Side-chain swaps in an antibody Fv against a helix-turn-helix protein

The surface covered by this antibody Fv is a basic, largely helical patch, with adjoining strand and loop residues, on a helix-turn-helix domain-containing protein from Bacillota. All structures and binding outcomes described here come from prediction, and none has been measured.

Target sequence: MKFQKLYTVDDIAMMTGLTSRTIRNYLKDGKLKGKKIGAQWRFTEEDISALFTDKSFENEVTVSKNKMVIDFLEAKEQSKVSICSIVDYPCRDRKVVENICQEMIEQVNSYKNKDEIKFSYQYLKEEGKARFIVIGIPEKVIELLNKIK

Starting design: VH: DVQLQESGPSLVKPSQTLSLTCSVTGDSITRGDWSWIRKFPGNRLEYMGYVDDEGGAYYNPSLKSRISITRDTSKNQYYLDLNSVTTEDTATYYCANDDTGYWGQGTLVTVSA VL: DIVLTQSPATLSVTPGNSVSLSCRASQSVTKYLHWYQQKSHESPRLLIKYASELASGIPSRFRGRGRGTRFRLSINSVETEDFGMYFCQQSYDDIVTFGGGTKLEIK

In silico complex, binder last:
């Protein structure tokens, strides 16, 4: 028997490209449900899936992903080599792509300097695909993209 | 009813640390987001940062190297420390609950030699 | 940072008339835009939360509307106690930002 993976507010913010305050706003609105264990919020995959059924939320995630790419293209001040990658993964089995997303979350949470990497994930149900956007220094982007196999 | 009250020194010398306390009654600081905000001469408001319901702190990037916000849930208080102050830090400092929109009365802190 | 731009900077009005104040955000804040009133020597008072919800104890002559990047605060039949500063605030981002304010003064 396998424990179900529990997510944090920061995990949801990372995977959606939204801020932690935006995620907490959804908790206060009742659009996101979870449990506070000890002093910290925890969410199941089912809790997150329910949030993604909200069309308004799906639109916000899409806008956030587009903004990430546009901000990369418009950046005027670069001190390091940077990669912006957009990966479409055709897959109708959401579990497969959700496992990839979880591996990316775990990898990012293992880094000491998280400012050098960010990503977002969205499942596009009508197209039957997942979209990953991964932005950062080459070493870390390559490590995240290696989770896609 | 939620009440917030700032306390601390009204005069701080340059290069010192400004330390303020917000005492909260009528609600628990373990619920919601609890912030520090300052108002400069000339009526400009600056959000300094907040501590969330999990105890996580978030800071305005303009202050990141100098600011610390902490809390003590047993006293129902949260704190502002602003290091290495200059005269440009002279302002009225407020504590506030970001969810309810309740603010304290504010305390004027003057940074002067 | 999300920049909130308020206009006009000053609004002079005779009591009994109605006014409308504007707040524009540099990016969408969805409904997470709030309106505060601050009178001289007082703490800010929440008027409108979530763009259009009247805060507790606030008279119905205040009305907020908007979503996304454009918001308005309306005051129908301004009363003498309504004069003061009004500012908008967004809570969409981790770091809250405020508009520069609109001063409502007697004409």

Numbering is sequential along each chain. Binder residues are marked VH or VL, and unmarked residues belong to the target. At the start, VH faces Arg21, Arg24 and Lys28 and reaches the strand residues Lys36, Gln40 and Trp41, while VL lies against Arg21, Thr22, Asn25, Asp29 and Glu60. Each round makes one swap in the best design so far.

In round 1, VH Asp52Gly is predicted to make binding weaker. This CDR-H2 aspartate rests against Arg24 and forms a salt bridge with it. Glycine can do neither, which may explain why the variant has no reliable placement on the target.

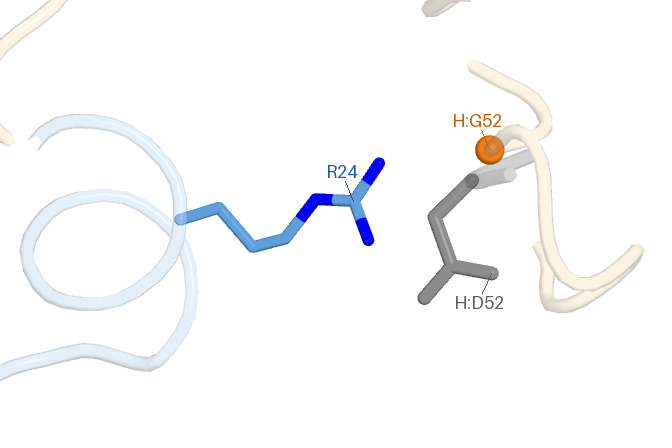
VH Asp52Gly beside Arg24, with the old side chain in gray, the new residue in orange and the target in blue. Here and below, any dashes link polar atoms that lie close in one sampled model; the discussion ignores those that don't recur across predictions.

In round 2, VH Glu54Tyr appears to impair modelled binding severely. The glutamate lies against Gln40 and Trp41 and hydrogen-bonds to the Trp41 backbone. A bulky, neutral ring probably cannot reproduce this fit, though the variant's position is too uncertain to tell.

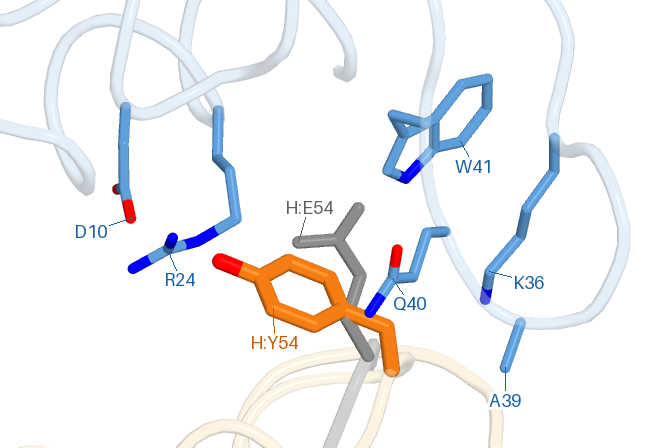
VH Glu54Tyr laid onto the earlier design's pose, near Lys36, Gln40 and Trp41.

With VH Thr30Glu in place in round 3, the binder is predicted to roughly match the starting design, which is retained. Both residues hydrogen-bond to Lys36 through their backbone, so the side chain seems to matter little.

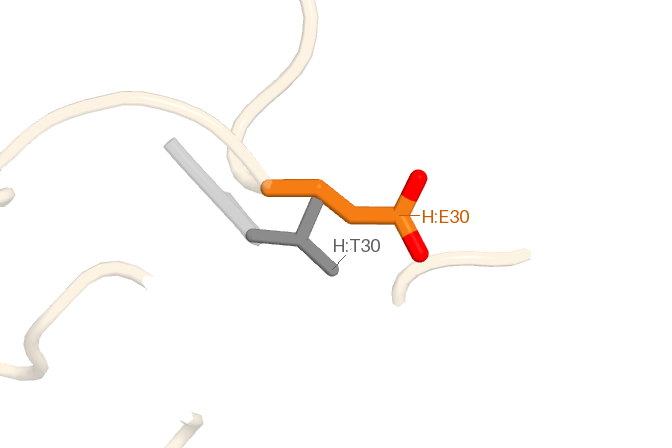
VH Thr30Glu, with no target residue near enough to be drawn.

Round 4 brings VH Asp33Glu, which is expected to improve binding. The CDR-H1 aspartate forms salt bridges with Arg21, Arg24 and Lys28, whereas the glutamate pairs only with Lys28 in this model. Its longer reach may position the same charge more comfortably, but the contacts alone do not explain the gain. The swap is carried forward.

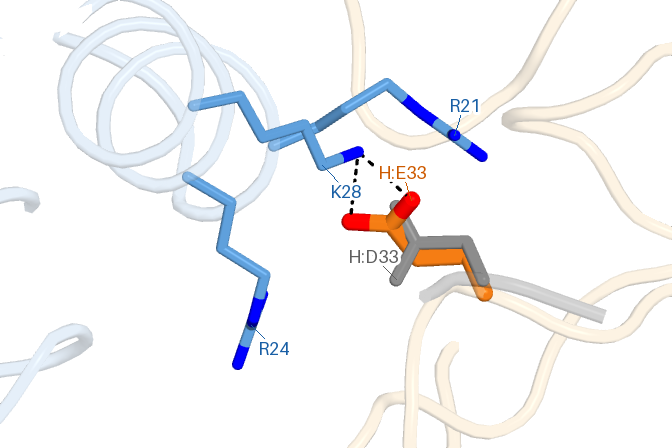
VH Asp33Glu with Arg21, Arg24 and Lys28.

Once VL Ser91Thr is introduced in round 5, predicted binding becomes tighter. The backbone of this CDR-L3 residue hydrogen-bonds to Asn25 both before and after. No new contact accounts for the result, although the branched threonine might steady the loop. It joins VH Glu33 in the best design so far.

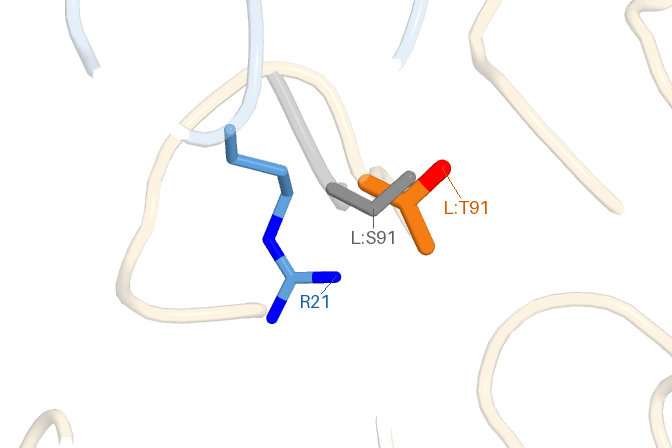
VL Ser91Thr beside Arg21.

On the round 6 prediction, VH Tyr58Asp would make binding much weaker. The tyrosine sits against Ser20 and Arg24 and hydrogen-bonds to the latter, while the aspartate variant yields no dependable complex. Besides removing the ring, the swap puts a negative charge near Asp10, which may repel it.

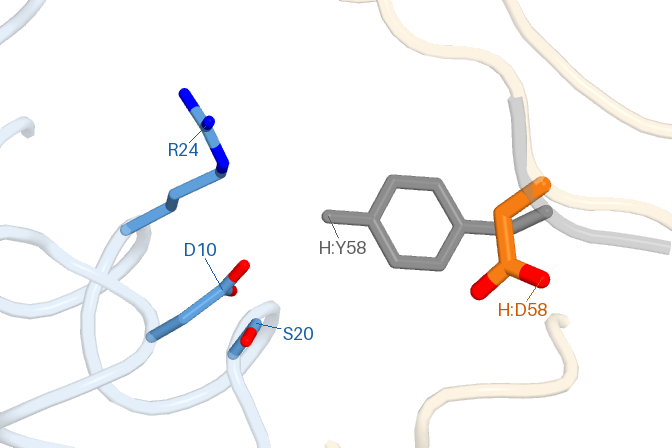
VH Tyr58Asp with Asp10, Ser20 and Arg24.

In round 7, VH Tyr58Thr appears to have little effect on computed binding, and the tyrosine stays. Threonine makes no lasting contact with the target, and Arg24 trades its contacts with VH Glu33 and VH Tyr50 for salt bridges to VH Asp53 and VH Glu54. This rearrangement may offset the missing ring.

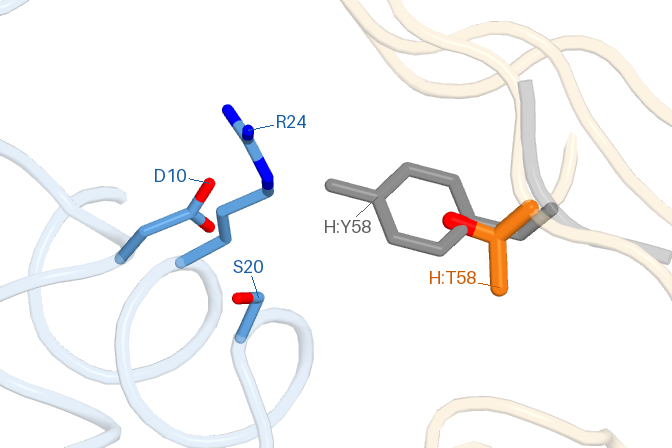
VH Tyr58Thr with Asp10, Ser20 and Arg24.

With VH Asp53Tyr in place in round 8, the binder is predicted to fall far short of the best design so far. The aspartate forms a salt bridge with Lys36 and a hydrogen bond with Trp41, and the variant cannot be placed with confidence. Either the loss of those bonds or crowding by the ring could be responsible, and this swap alone cannot distinguish them.

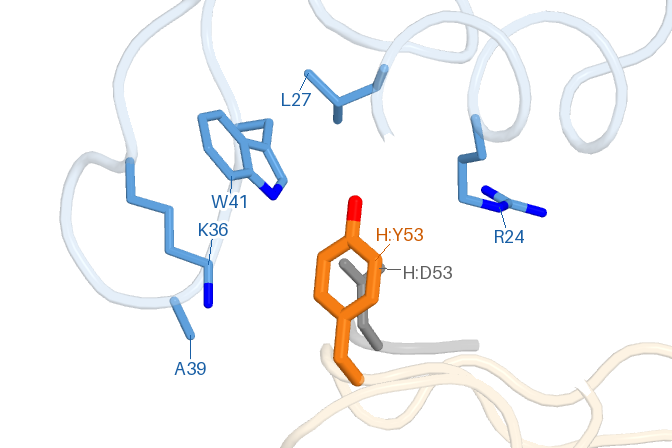
VH Asp53Tyr among Arg24, Leu27, Lys36, Ala39 and Trp41.

If VH Tyr50Ala were made, as modelled in round 9, binding would probably be badly compromised. The tyrosine lies against Arg21 and Arg24 and hydrogen-bonds to Arg24, whereas alanine holds neither. The hydrogen bond from VH Tyr47 to Arg21 also disappears. Arg24 again turns to VH Asp53 and VH Glu54, but this seems insufficient without the ring supporting Arg21.

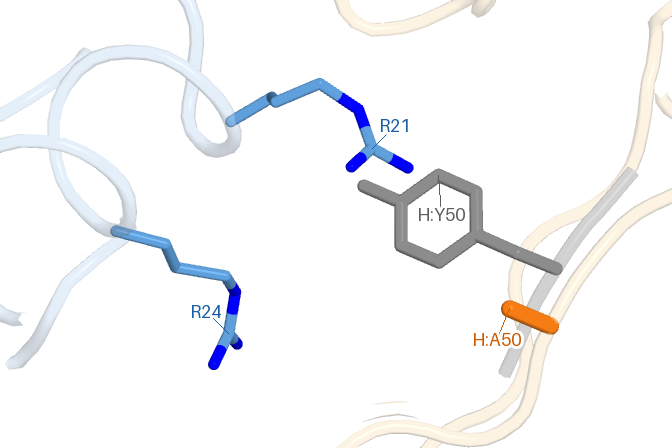
VH Tyr50Ala with Arg21 and Arg24.

Once VL Tyr92His is introduced in round 10, the Fv becomes a tighter binder in the model, and the swap is kept. Histidine preserves the tyrosine's packing and hydrogen bonds with Thr22 and Glu60, and adds a bond between its own backbone and that of Thr22. VL Asp93 and VL Asp94 gain contact with Thr19, and VH Glu33 settles against Arg21, although VH Asp99 loses its packing against Lys28. The smaller polar ring plausibly lets CDR-L3 sit closer.

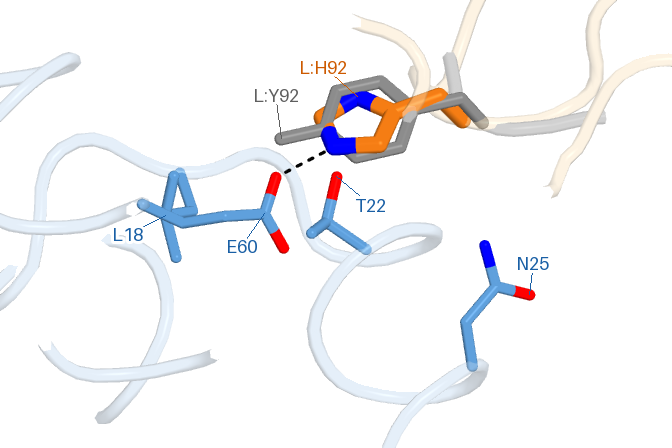
VL Tyr92His with Leu18, Thr22, Asn25 and Glu60.

On the round 11 prediction, VH Glu54Lys would make binding far weaker. The glutamate packs and hydrogen-bonds along Gln40 and Trp41, and with lysine no convincing bound arrangement emerges. The lysine side chain cannot accept a hydrogen bond, and its positive charge probably suits this basic surface poorly.

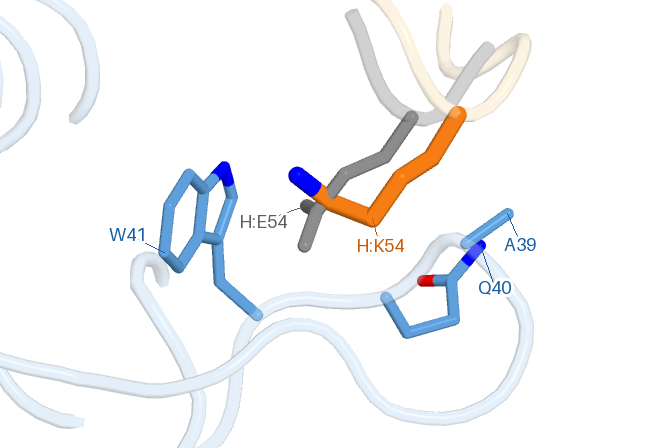
VH Glu54Lys laid onto the earlier design's pose, near Ala39, Gln40 and Trp41.

In round 12, VL His92Leu appears to impair predicted binding. Leucine still touches Thr22, and its backbone bonds to Thr19 and Thr22, but the Glu60 contacts and the backbone-to-backbone bond are gone. Hydrophobic bulk seems to replace only part of what the polar ring provides.

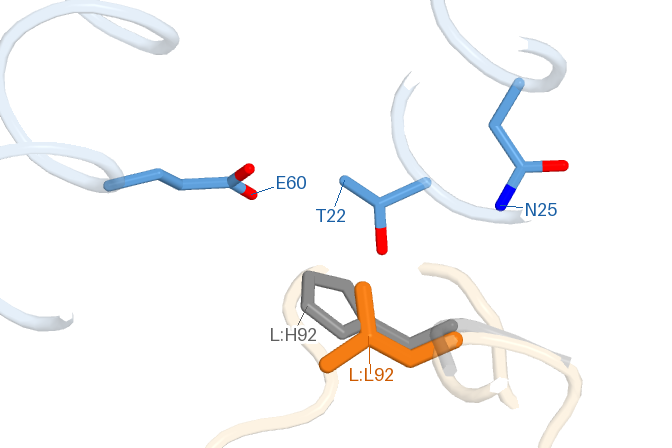
VL His92Leu with Thr22, Asn25 and Glu60.

With VH Tyr58Gly in place in round 13, the modelled binder underperforms the best design so far by a wide margin. The tyrosine by now hydrogen-bonds to Asp10 as well as engaging Ser20 and Arg24, and glycine keeps none of this. The contacts of VL Asp93 and VL Asp94 with Thr19 also thin out. Since threonine is tolerated without steady contacts of its own, glycine may do additional harm by loosening the local backbone.

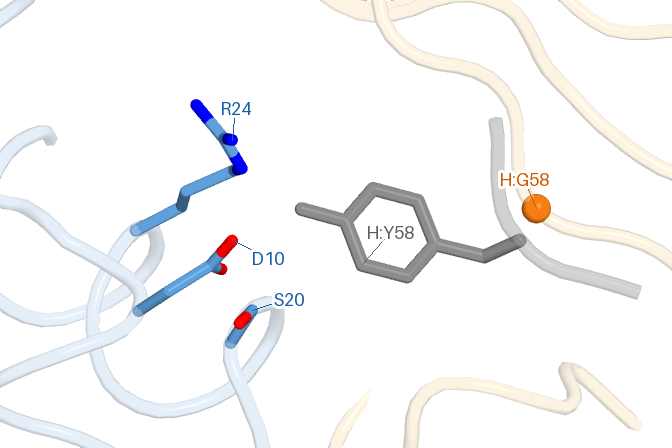
VH Tyr58Gly with Asp10, Ser20 and Arg24.

If VL Asp94Leu were made, as computed in round 14, binding would probably be severely compromised. The aspartate contacts Thr19, hydrogen-bonds to the Arg21 backbone and forms a salt bridge with Arg24. The variant finds no well-defined position, likely because a nonpolar side chain cannot satisfy these polar partners.

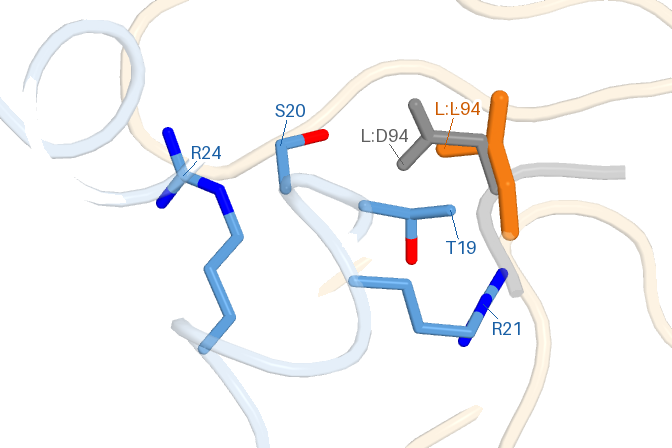
VL Asp94Leu with Thr19, Ser20, Arg21 and Arg24.

Once VL Tyr32Asn is introduced in round 15, the Fv is predicted to become a weaker binder. Asparagine keeps the CDR-L1 tyrosine's packing against Asn25 but loses its hydrogen bond to Asp29, presumably for lack of reach. Elsewhere, VH Glu33 parts from Arg21 and VL Thr30 from Glu60.

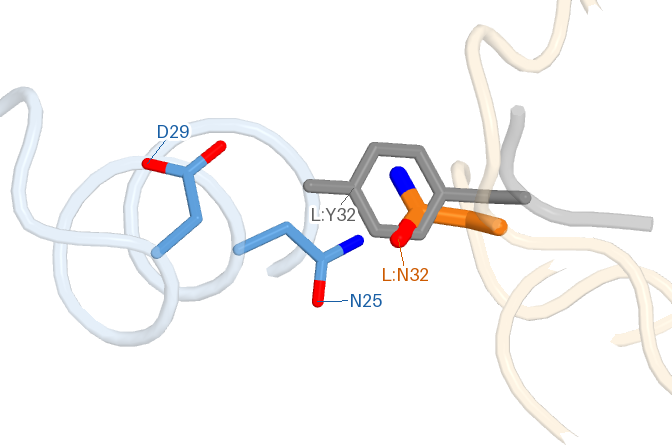
VL Tyr32Asn with Asn25 and Asp29.

On the round 16 prediction, VL His92Ser would make binding much weaker. Serine retains only a hydrogen bond from its backbone to Thr22, giving up the packing there and all contact with Glu60. Leucine, which still lies against Thr22, costs less, suggesting that size matters here as well as polarity.

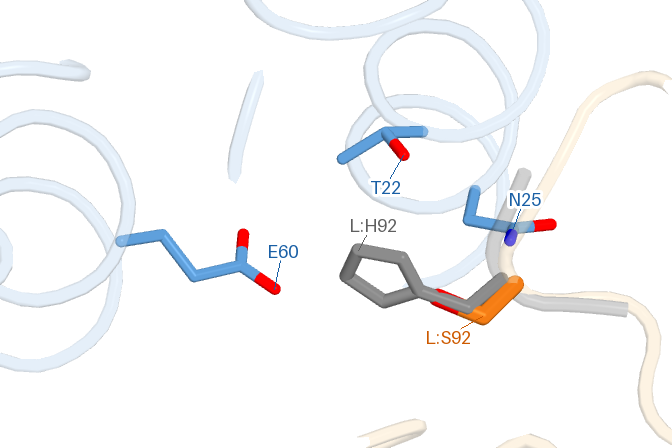
VL His92Ser with Thr22, Asn25 and Glu60.

In round 17, VH Asp53Gly appears to leave predicted binding about the same, and it is not adopted. The aspartate's bonds to Lys36 and Trp41 vanish, and VH Glu54 no longer rests against Trp41. These contacts therefore seem dispensable, which points to bulk as the likelier problem with tyrosine at this position.

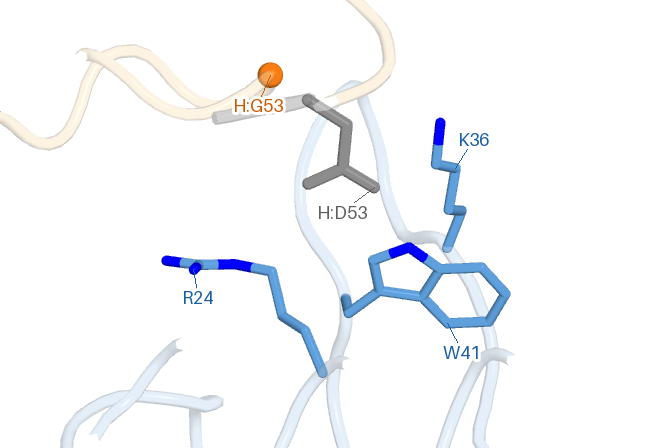
VH Asp53Gly with Arg24, Lys36 and Trp41.

The best design overall combines VH Asp33Glu, VL Ser91Thr and VL Tyr92His. It is predicted to bind far better than the starting design, though confidence in its modelled interface is only moderate. In this complex, VH Glu33 forms salt bridges with Arg21, Arg24 and Lys28.

Final design: VH: DVQLQESGPSLVKPSQTLSLTCSVTGDSITRGEWSWIRKFPGNRLEYMGYVDDEGGAYYNPSLKSRISITRDTSKNQYYLDLNSVTTEDTATYYCANDDTGYWGQGTLVTVSA VL: DIVLTQSPATLSVTPGNSVSLSCRASQSVTKYLHWYQQKSHESPRLLIKYASELASGIPSRFRGRGRGTRFRLSINSVETEDFGMYFCQQTHDDIVTFGGGTKLEIK

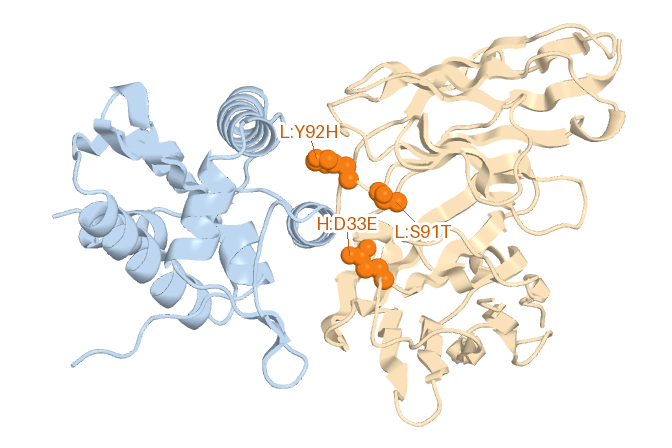
The whole final complex, with the target in pale blue, the binder in pale orange and the side chains that differ from the start as orange spheres.

The predictions favor a binder that surrounds Arg21, Arg24 and Lys28 with carboxylates and aromatic support: glutamate at VH 33, aspartate at VH 52 and VL 94, and tyrosine at VH 50. Glutamate at VH 54 suits the strand at Gln40 and Trp41. Along Thr22, Asn25, Asp29 and Glu60, they favor the compact polar ring of histidine at VL 92, threonine at VL 91 and the long reach of tyrosine at VL 32.

There is some latitude, since VH 30 accepts glutamate, VH 53 glycine and VH 58 threonine, each without predicted gain. The models argue against tyrosine at VH 53 or VH 54, lysine at VH 54, aspartate or glycine at VH 58, and leucine at VL 92 or VL 94. They also disfavor small side chains at VH 50, VH 52, VL 32 and VL 92. Every predicted gain comes from a modest change of size or shape that preserves the charge or hydrogen-bonding ability already present.